User: What surface does this 81-residue minibinder cover on its target, a YbjN domain-containing protein from Eubacteriales?

Target sequence: MANMAAKVTAAFFDSEGIKYDLTGENQEVILTGFAMHNRPGTQRLIIHFDDDEEGVAIRAFEIAKFPEEKLDAMYKLVNTLNDRFRWIKFTVDEKDFTITAADDAVIQIDSCAQEVMQCSMQMLGIIDKAYADIMKGIFS

Starting binder: NEFRRKVDALIALVKRLGTGKMRKKGEELVQTIEDGYDRVVNSIKRRGLSKSRRKTAEKMYLLYVPSLIREFREEIKRANQ

Here is the predicted structure of the unmutated complex.
């Protein structure tokens, strides 16, 4: 019923003092946020554990917002970012003119908390490293 | 070991509840904890994890078990109000 991988990961977050919400019908979604270093504010992460507990989807929505007239340029930008960086996929949302970073990972029940934490920190680090190029692409 | 001690304490608590809904919920929780432990142990064996990695996996499970027991104790407390 309840997603064990998610609850194990949440218990780890508790032990580390990481604030989060656990949601979803089977408690399979962790909502959290971390302060960024190369841009202002907090990046929210949505961590969605698969029902079979063998995979996880991590999403960082709205890592940047751009004006509608930059849409075509943003497609070229995300292609460049995806070529530069491993692990993470950058995509454009045409409905709200934002950029999303996404990761999908295989997890094991005996190590899922560490795997999710490592993937999350890796994603945030890549977003931080990409931020200057993202801003340049928006404002050039 | 620490896992066995925590489960035994939970079993003792469950037995003190007498018959009823909370006793049944406690018995289900014991089964959930035992099944989850078996899942972790089986994953450790299947993957051939080193001694260090096995210790880490067990540590993570021992973070999860107390959180479940705490939630159950809060349910008991609410049921008694």
């Amino acid at each position: 019923m309840a997603n064990m991988a998610a609850k194990v990961t949440a218990a780890f977050f508790d032990s580390e003092g990481i604030k989060y919400d656990l949601t979803g019908e089977n408690q399979e979604v962790i909502l959290t946020g971390f302060a960024m270093h190369n841009r202002p504010g907090t990046q929210r992460l949505i961590i969605h554990f698969d029902d079979d507990e063998e995979g996880v989807a991590i999403r960082a929505f709205e890592i940047a917002k751009f004006p509608e007239e930059k849409l075509d340029a943003m497609y070229k930008l995300v292609n460049t970012l995806n070529d530069r960086f491993r692990w993470i996929k950058f995509t454009v949302d045409e409905k709200d003119f934002t950029i999303t970073a996404a990761d999908d990972a295989v997890i094991q029940i005996d190590s899922c908390a560490q795997e999710v934490m490592q993937c999350s920190m890796q994603m945030l680090g890549i977003i931080d490293k990409a931020y200057a190029d993202i801003m340049k692409g928006i404002f050039s | 070991n620490e896992f066995r001690r925590k489960v035994d304490a939970l079993i003792a608590l469950v037995k003190r509840l007498g018959t009823g809904k909370m006793r049944k919920k406690g018995e289900e929780l014991v089964q959930t904890i035992e099944d989850g432990y078996d899942r972790v142990v089986n994953s450790i064996k299947r993957r051939g994890l080193s001694k260090s990695r096995r210790k880490t996996a067990e540590k993570m499970y021992l973070l999860y078990v107390p959180s479940l027991i705490r939630e159950f104790r809060e349910e008991i407390k609410r049921a008694n109000q």

Model: It covers a helix near the start of the target sequence, from Met4 to Ser15, along with Glu53 and a stretch from Gln108 to Gln114 that runs from a loop into another helix. The binder meets this mixed polar and hydrophobic surface with its second and third helices. All structures and binding effects here are computed, not measured.

User: Call the best binder so far the parent sequence. What does Ala57Ser/Met60Gln/Tyr64Phe do to it?

Model: It is predicted to diminish binding sharply. Binder Ala57 sits against target Asp110, Met60 against Phe12 and Gln114, and Tyr64 against Met4, Lys7 and Val8. Added polarity or the lost tyrosine hydroxyl could be responsible, but the variant has no reliable bound structure from which to read new contacts.

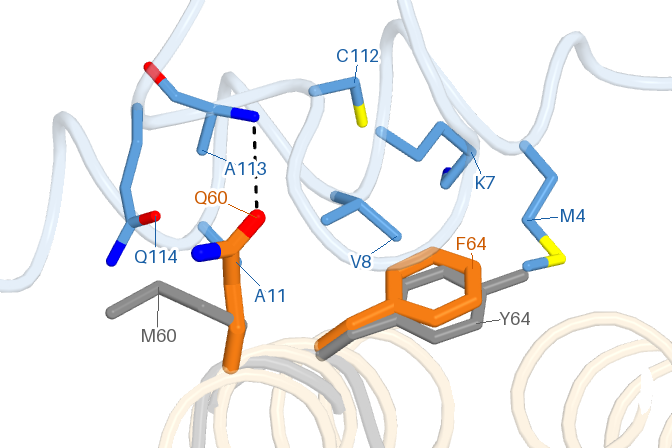
Met60Gln/Tyr64Phe near target Met4, Lys7, Val8 and Gln114, with old side chains gray, new ones orange and target residues blue. These views use one predicted model apiece and draw its polar contacts as dashes; the description keeps to bonds found in a majority of the models.

User: How does Ile44Met/Glu71Trp fare?

Model: It ranks far lower, and its placement is uncertain. Binder Ile44 only grazes target Asp110, whereas Glu71 forms a salt bridge with target Lys7. Tryptophan cannot supply that charge, which may explain part of the drop.

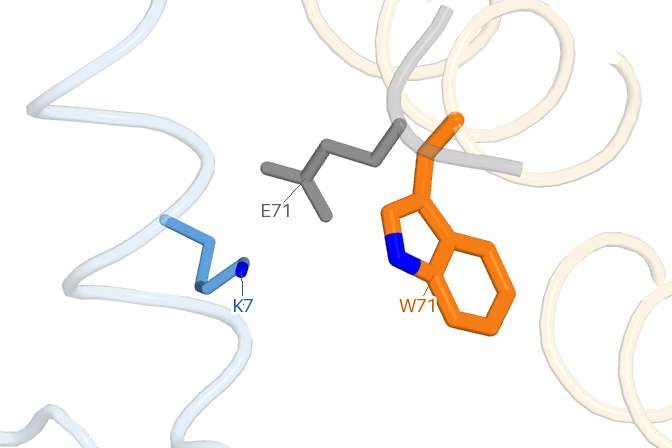
Glu71Trp beside target Lys7.

User: And Val30Ile/Met60Ala?

Model: The predicted effect is strongly negative, with no dependable binding geometry. Binder Val30 has no consistent target contact. Alanine at position 60 would give up methionine's reach toward target Phe12 and Gln114 while offering no polar group in return, though this trial does not isolate it.

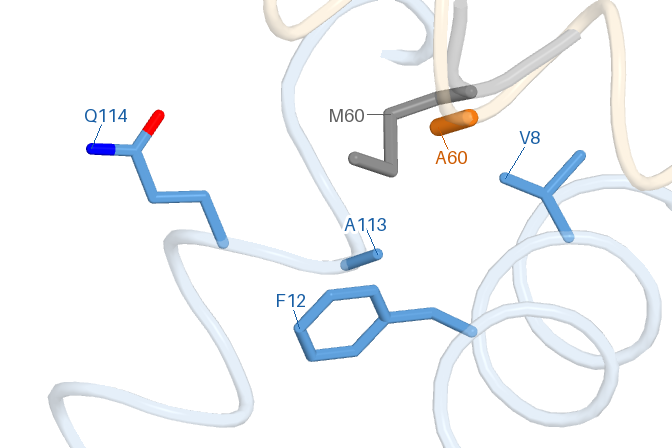
Met60Ala with target Val8, Phe12 and Gln114.

User: What about Arg39Tyr/Val40Thr/Leu68Met?

Model: This is expected to hurt badly. Binder Arg39 pairs with target Glu53 and leans on Ile109, Val40 touches target Asp110, and Leu68 brushes target Lys7. The new contacts are unresolved, but tyrosine's lack of positive charge is a plausible cost.

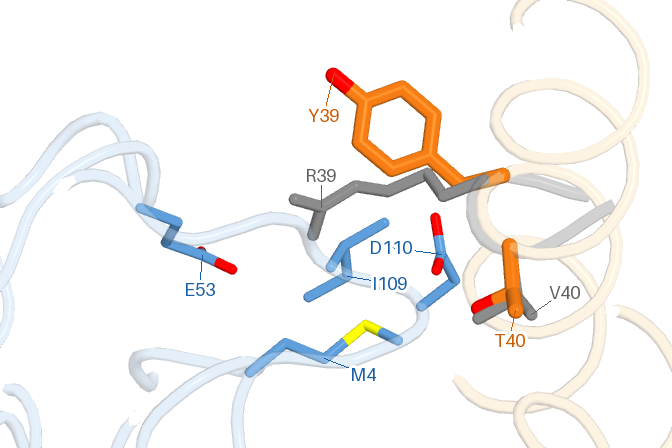
Arg39Tyr/Val40Thr overlaid on the parent's pose, near target Glu53, Ile109 and Asp110.

User: What happens with Arg39Gln/Leu49Phe/Leu68Tyr?

Model: The variant ranks much lower and cannot be placed reliably. Glutamine also forfeits the salt bridge to target Glu53. The two binder leucines lie at the fringe, by target Asp110 and Lys7 respectively, where aromatic rings might fit poorly.

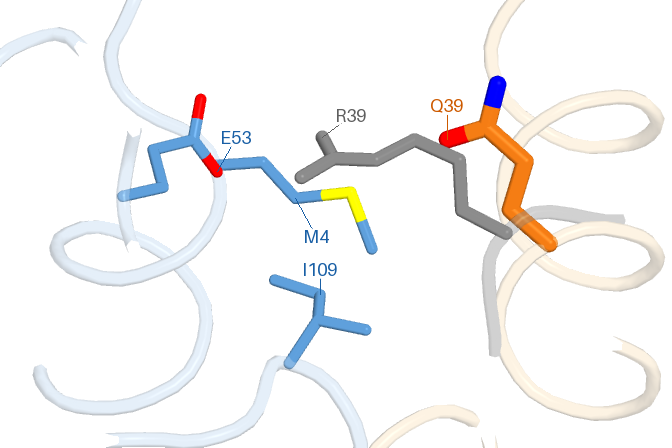
Arg39Gln superimposed on the parent's pose, with target Met4, Glu53 and Ile109.

User: How about Met60Ile/Tyr61Phe/Tyr64Phe?

Model: It is predicted to be highly deleterious. Both binder tyrosines contact target Met4, and both lose their hydroxyls, while a branched side chain replaces the flexible methionine by target Phe12. The resulting interface is uncertain, but greater hydrophobicity alone seems not to suit this patch.

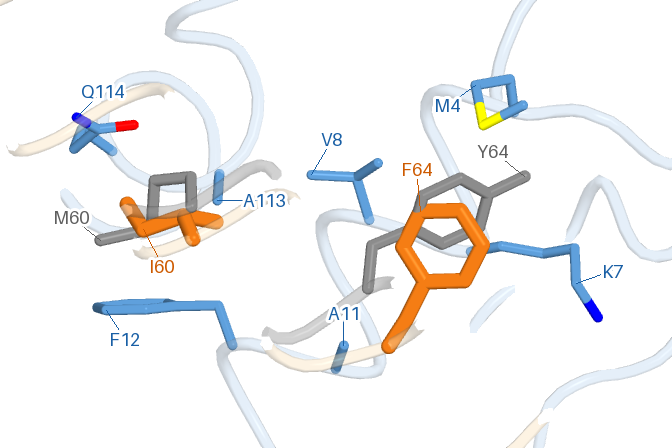
Met60Ile/Tyr64Phe among target Met4, Lys7, Phe12 and Gln114.

User: What does Gly36Glu/Arg39Ala give?

Model: A large negative effect is predicted, without a trustworthy complex. Alanine removes the binder charge that pairs with target Glu53. Glutamate adds bulk and negative charge where binder Gly36 just reaches target Met4, possibly compounding the loss.

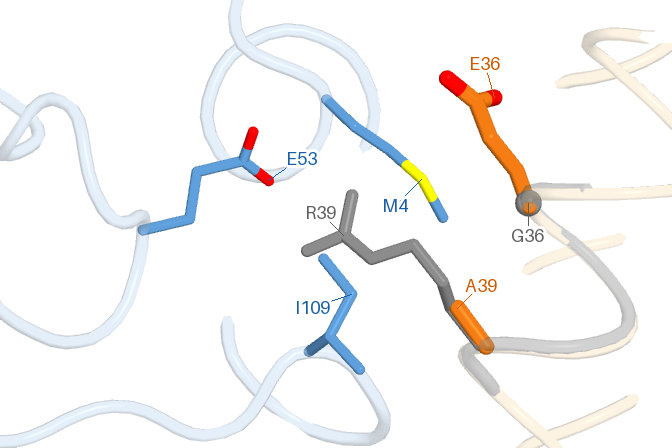
Gly36Glu/Arg39Ala laid onto the parent's pose, near target Met4, Glu53 and Ile109.

User: And Ser52Glu/Arg53Lys/Met60Asp?

Model: This is predicted to boost binding, and all three substitutions enter the parent sequence. Binder position 60 trades packing against target Phe12 and Gln114 for a hydrogen bond to Gln114, whose amide can donate to a carboxylate. Binder Thr56 also gains contact with that glutamine. Positions 52 and 53 make no lasting target contact before or after, so Asp60 is the likeliest contributor, although it is not tested alone.

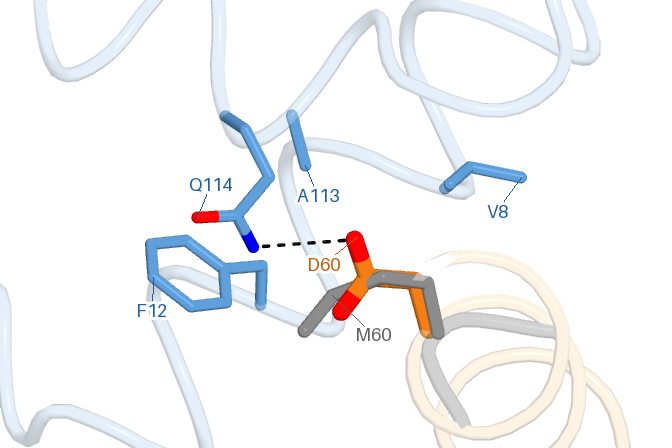
Met60Asp with target Phe12, Ala113 and Gln114.

User: What does Ser43Asp/Arg47Glu do on that background?

Model: It is expected to hurt severely. Binder Ser43 hydrogen-bonds to target Asp110, while Arg47 forms a salt bridge with it and rests against target Gln108. No clear arrangement emerges for the variant, whose two new carboxylates would probably repel that aspartate.

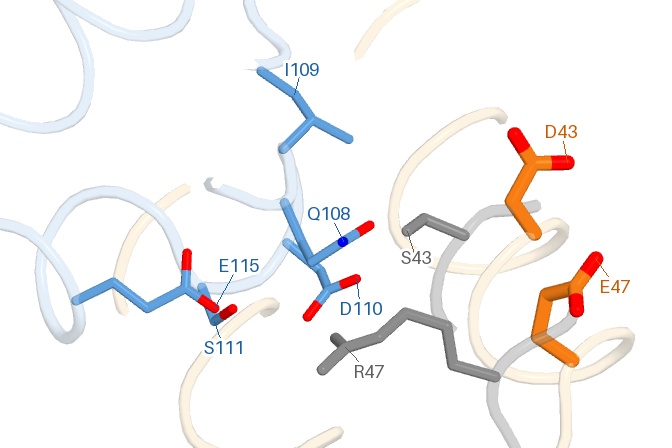
Ser43Asp/Arg47Glu overlaid on the parent's pose, around target Gln108, Asp110 and Glu115.

User: How does Arg39Gln/Leu63Gln compare?

Model: It ranks far below the parent sequence, with its contacts undetermined. The charge pairing with target Glu53 is lost, and binder Leu63, which lies against target Phe12 and Ser15, becomes polar. Either change could matter.

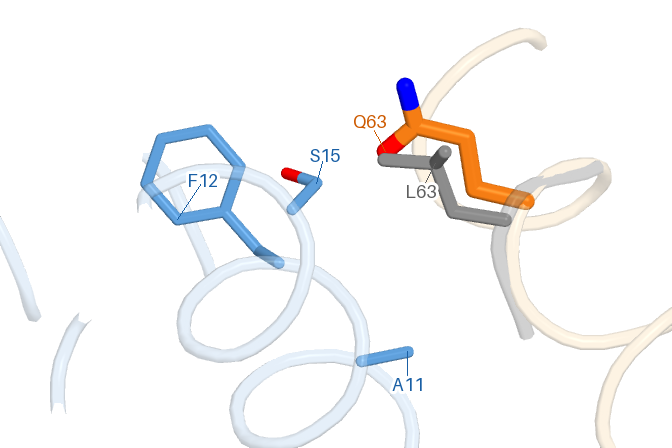
Leu63Gln set on the parent's pose, beside target Ala11, Phe12 and Ser15.

User: What about Ser43Asp/Arg47Lys/Asp60Glu?

Model: The trio is predicted to diminish binding greatly, leaving no credible docking. Lysine keeps the positive charge near target Asp110 but lacks arginine's broad hydrogen-bonding group, and binder Asp43 brings a like charge beside that target residue. The longer Glu60 might also misalign the bond to target Gln114.

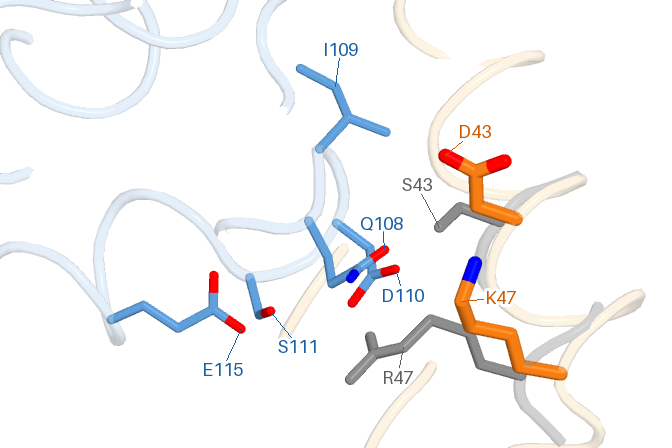
Ser43Asp/Arg47Lys superimposed on the parent's pose, with target Gln108, Asp110 and Ser111.

User: And Arg47Pro/Leu49Ile?

Model: The predicted effect is very negative. In the current parent sequence, both Arg47 and the loop residue Leu49 touch target Asp110. Proline removes the salt bridge and may distort the binder's second helix, though the modelled complex is too uncertain to confirm that.

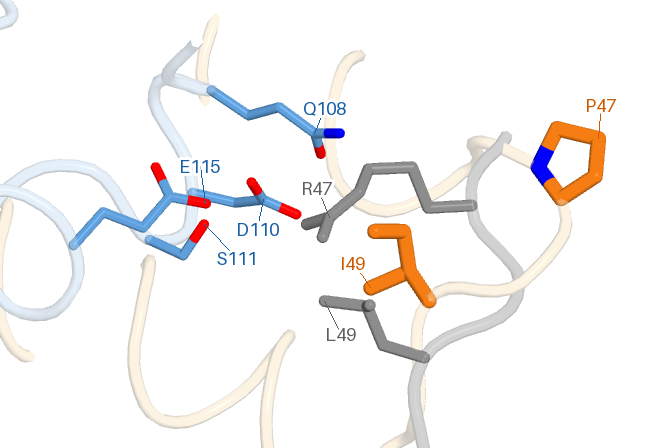
Arg47Pro/Leu49Ile near target Gln108, Asp110 and Glu115.

User: What comes of Ser43Asn/Tyr64Asn?

Model: This pair ranks much lower and has no well-defined position on the target. Asparagine may be too long to reproduce serine's hydrogen bond to target Asp110, and too small and polar to replace the ring covering target Met4, Lys7 and Val8.

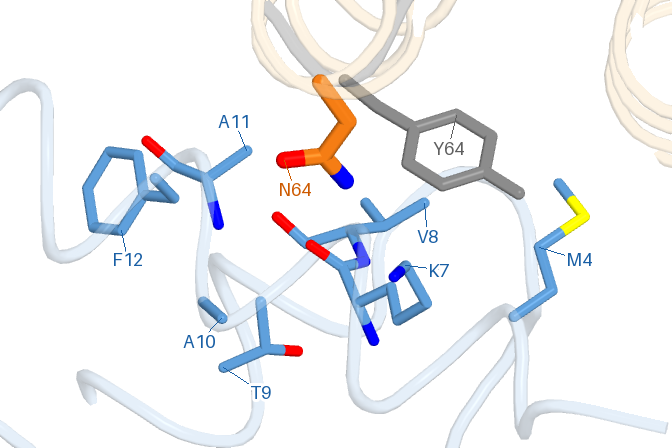
Tyr64Asn laid onto the parent's pose, facing target Met4, Lys7 and Val8.

User: How does Arg39Lys/Arg47Glu/Leu63Ile do?

Model: It is predicted to be strongly deleterious, and the new interface is unresolved. Lysine preserves the charge facing target Glu53, and isoleucine stays hydrophobic by target Phe12. The charge reversal next to target Asp110 is therefore the main suspect, without clearing the others.

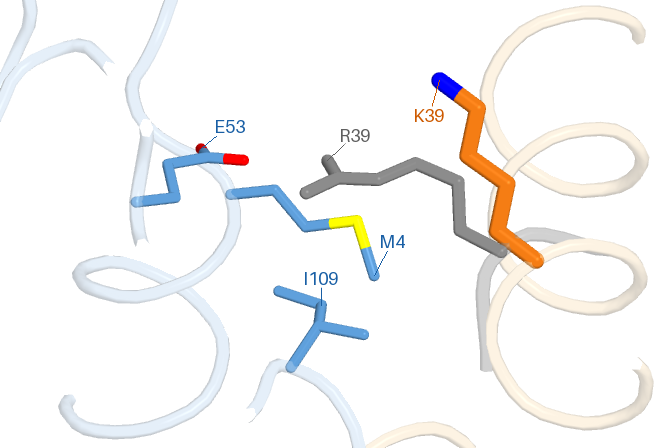
Arg39Lys overlaid on the parent's pose, with target Met4, Glu53 and Ile109.

User: What about Ser43Lys/Asp60Lys/Ser67Val?

Model: These are expected to hurt considerably. Long lysines replace the short binder side chains that hydrogen-bond to target Asp110 and Gln114, while Ser67 only skims target Ala11. No reliable geometry is available, but extra positive charge seems a poor substitute for fit.

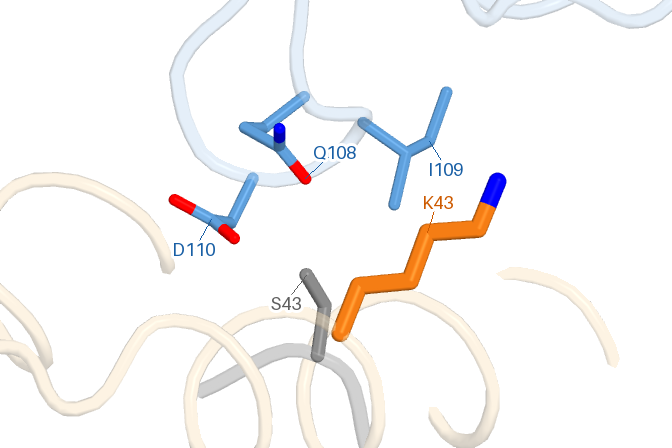
Ser43Lys set on the parent's pose, near target Gln108, Ile109 and Asp110.

User: And Leu63Gln/Glu71Gln?

Model: The design ranks far lower, with no convincing bound arrangement. Neutral Gln71 cannot form the salt bridge to target Lys7, and Gln63 probably makes a poorer partner than leucine for target Phe12.

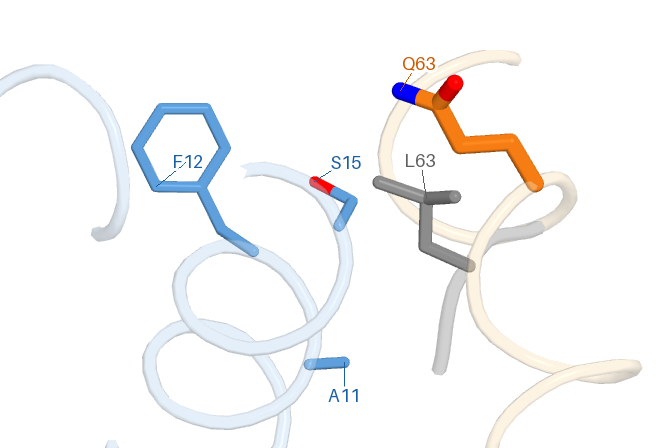
Leu63Gln beside target Ala11, Phe12 and Ser15.

User: What does Arg39Lys/Asp60Asn/Glu71Asp do?

Model: It is predicted to diminish binding markedly, although here the new contacts can be read. Binder Lys39 keeps the salt bridge to target Glu53 but loses arginine's packing on Ile109. Asn60 retains the hydrogen bond to target Gln114 and adds one to the backbone of Asp110. The shorter Asp71 no longer holds target Lys7, and binder Val40 loses contact with target Asp110. The losses apparently outweigh the extra bond, suggesting that reach and shape matter even when charge is conserved.

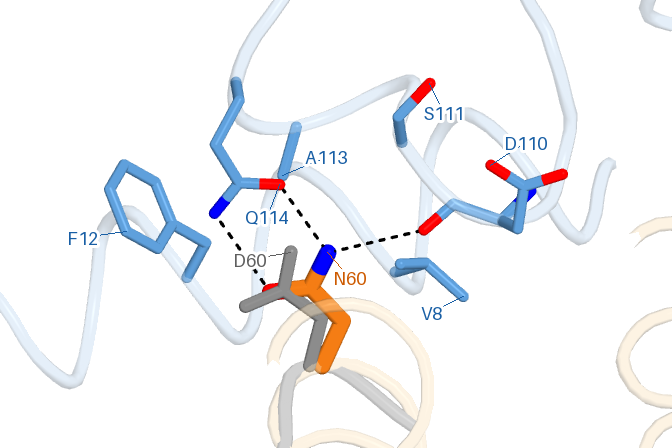
Asp60Asn with target Phe12, Asp110 and Gln114.

User: How does Arg16Lys/Pro66Lys fare?

Model: The pair is predicted to be beneficial and joins the parent sequence. Neither binder position steadily touches the target before or after, and binder Val40 loses its packing against target Asp110, so the contacts do not explain the gain. Replacing proline may stabilize the binder's third helix, but that is an inference from a combined change.

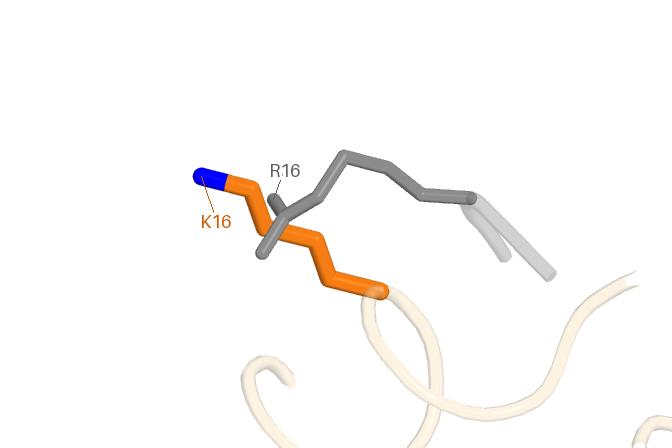
Arg16Lys, with the old binder laid onto the new pose and no target residue close enough to draw.

User: Which design is best overall?

Model: The one carrying Arg16Lys/Ser52Glu/Arg53Lys/Met60Asp/Pro66Lys ranks far higher than the starting binder and has a confidently predicted interface.

Its sequence is: NEFRRKVDALIALVKKLGTGKMRKKGEELVQTIEDGYDRVVNSIKRRGLSKEKRKTAEKDYLLYVKSLIREFREEIKRANQ

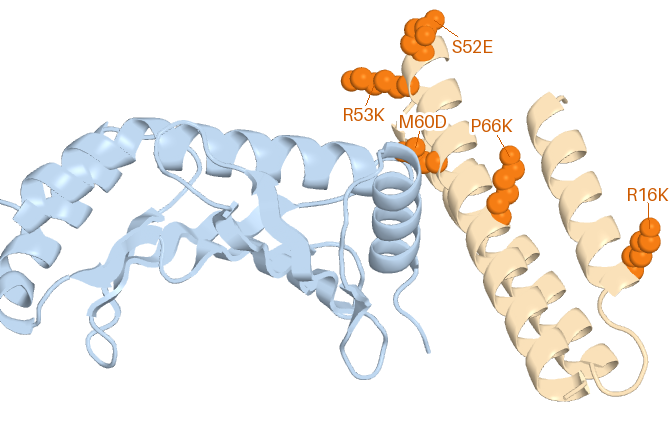
The whole final complex, with the target pale blue, the binder pale orange and side chains that differ from the start as orange spheres.

User: What does this target want from a binder?

Model: The predictions favor a close fit around target Asp110: a small hydrogen-bond donor at binder Ser43, a salt bridge from Arg47, and nonpolar packing from Leu49 and Ala57. Nearby, binder Arg46 hydrogen-bonds to target Gln108. Long charged side chains serve at two other sites, with binder Arg39 pairing with target Glu53 while lying against Met4 and Ile109, and binder Glu71 reaching target Lys7.

At target Gln114, the favored design offers a short hydrogen-bond acceptor, Asp60, supported by Thr56. Along the target's first helix it keeps bulkier groups, with binder Tyr61 on Met4, Tyr64 across Met4, Lys7 and Val8, and Leu63 against Ser15. A third helix free of proline may also help.

The predictions disfavor designs that put acids beside target Asp110, neutralize or shorten the salt-bridge partners, replace those tyrosines, or make binder position 63 polar. Because every trial combines substitutions, these preferences describe patterns across designs, and the contribution of each residue remains an inference.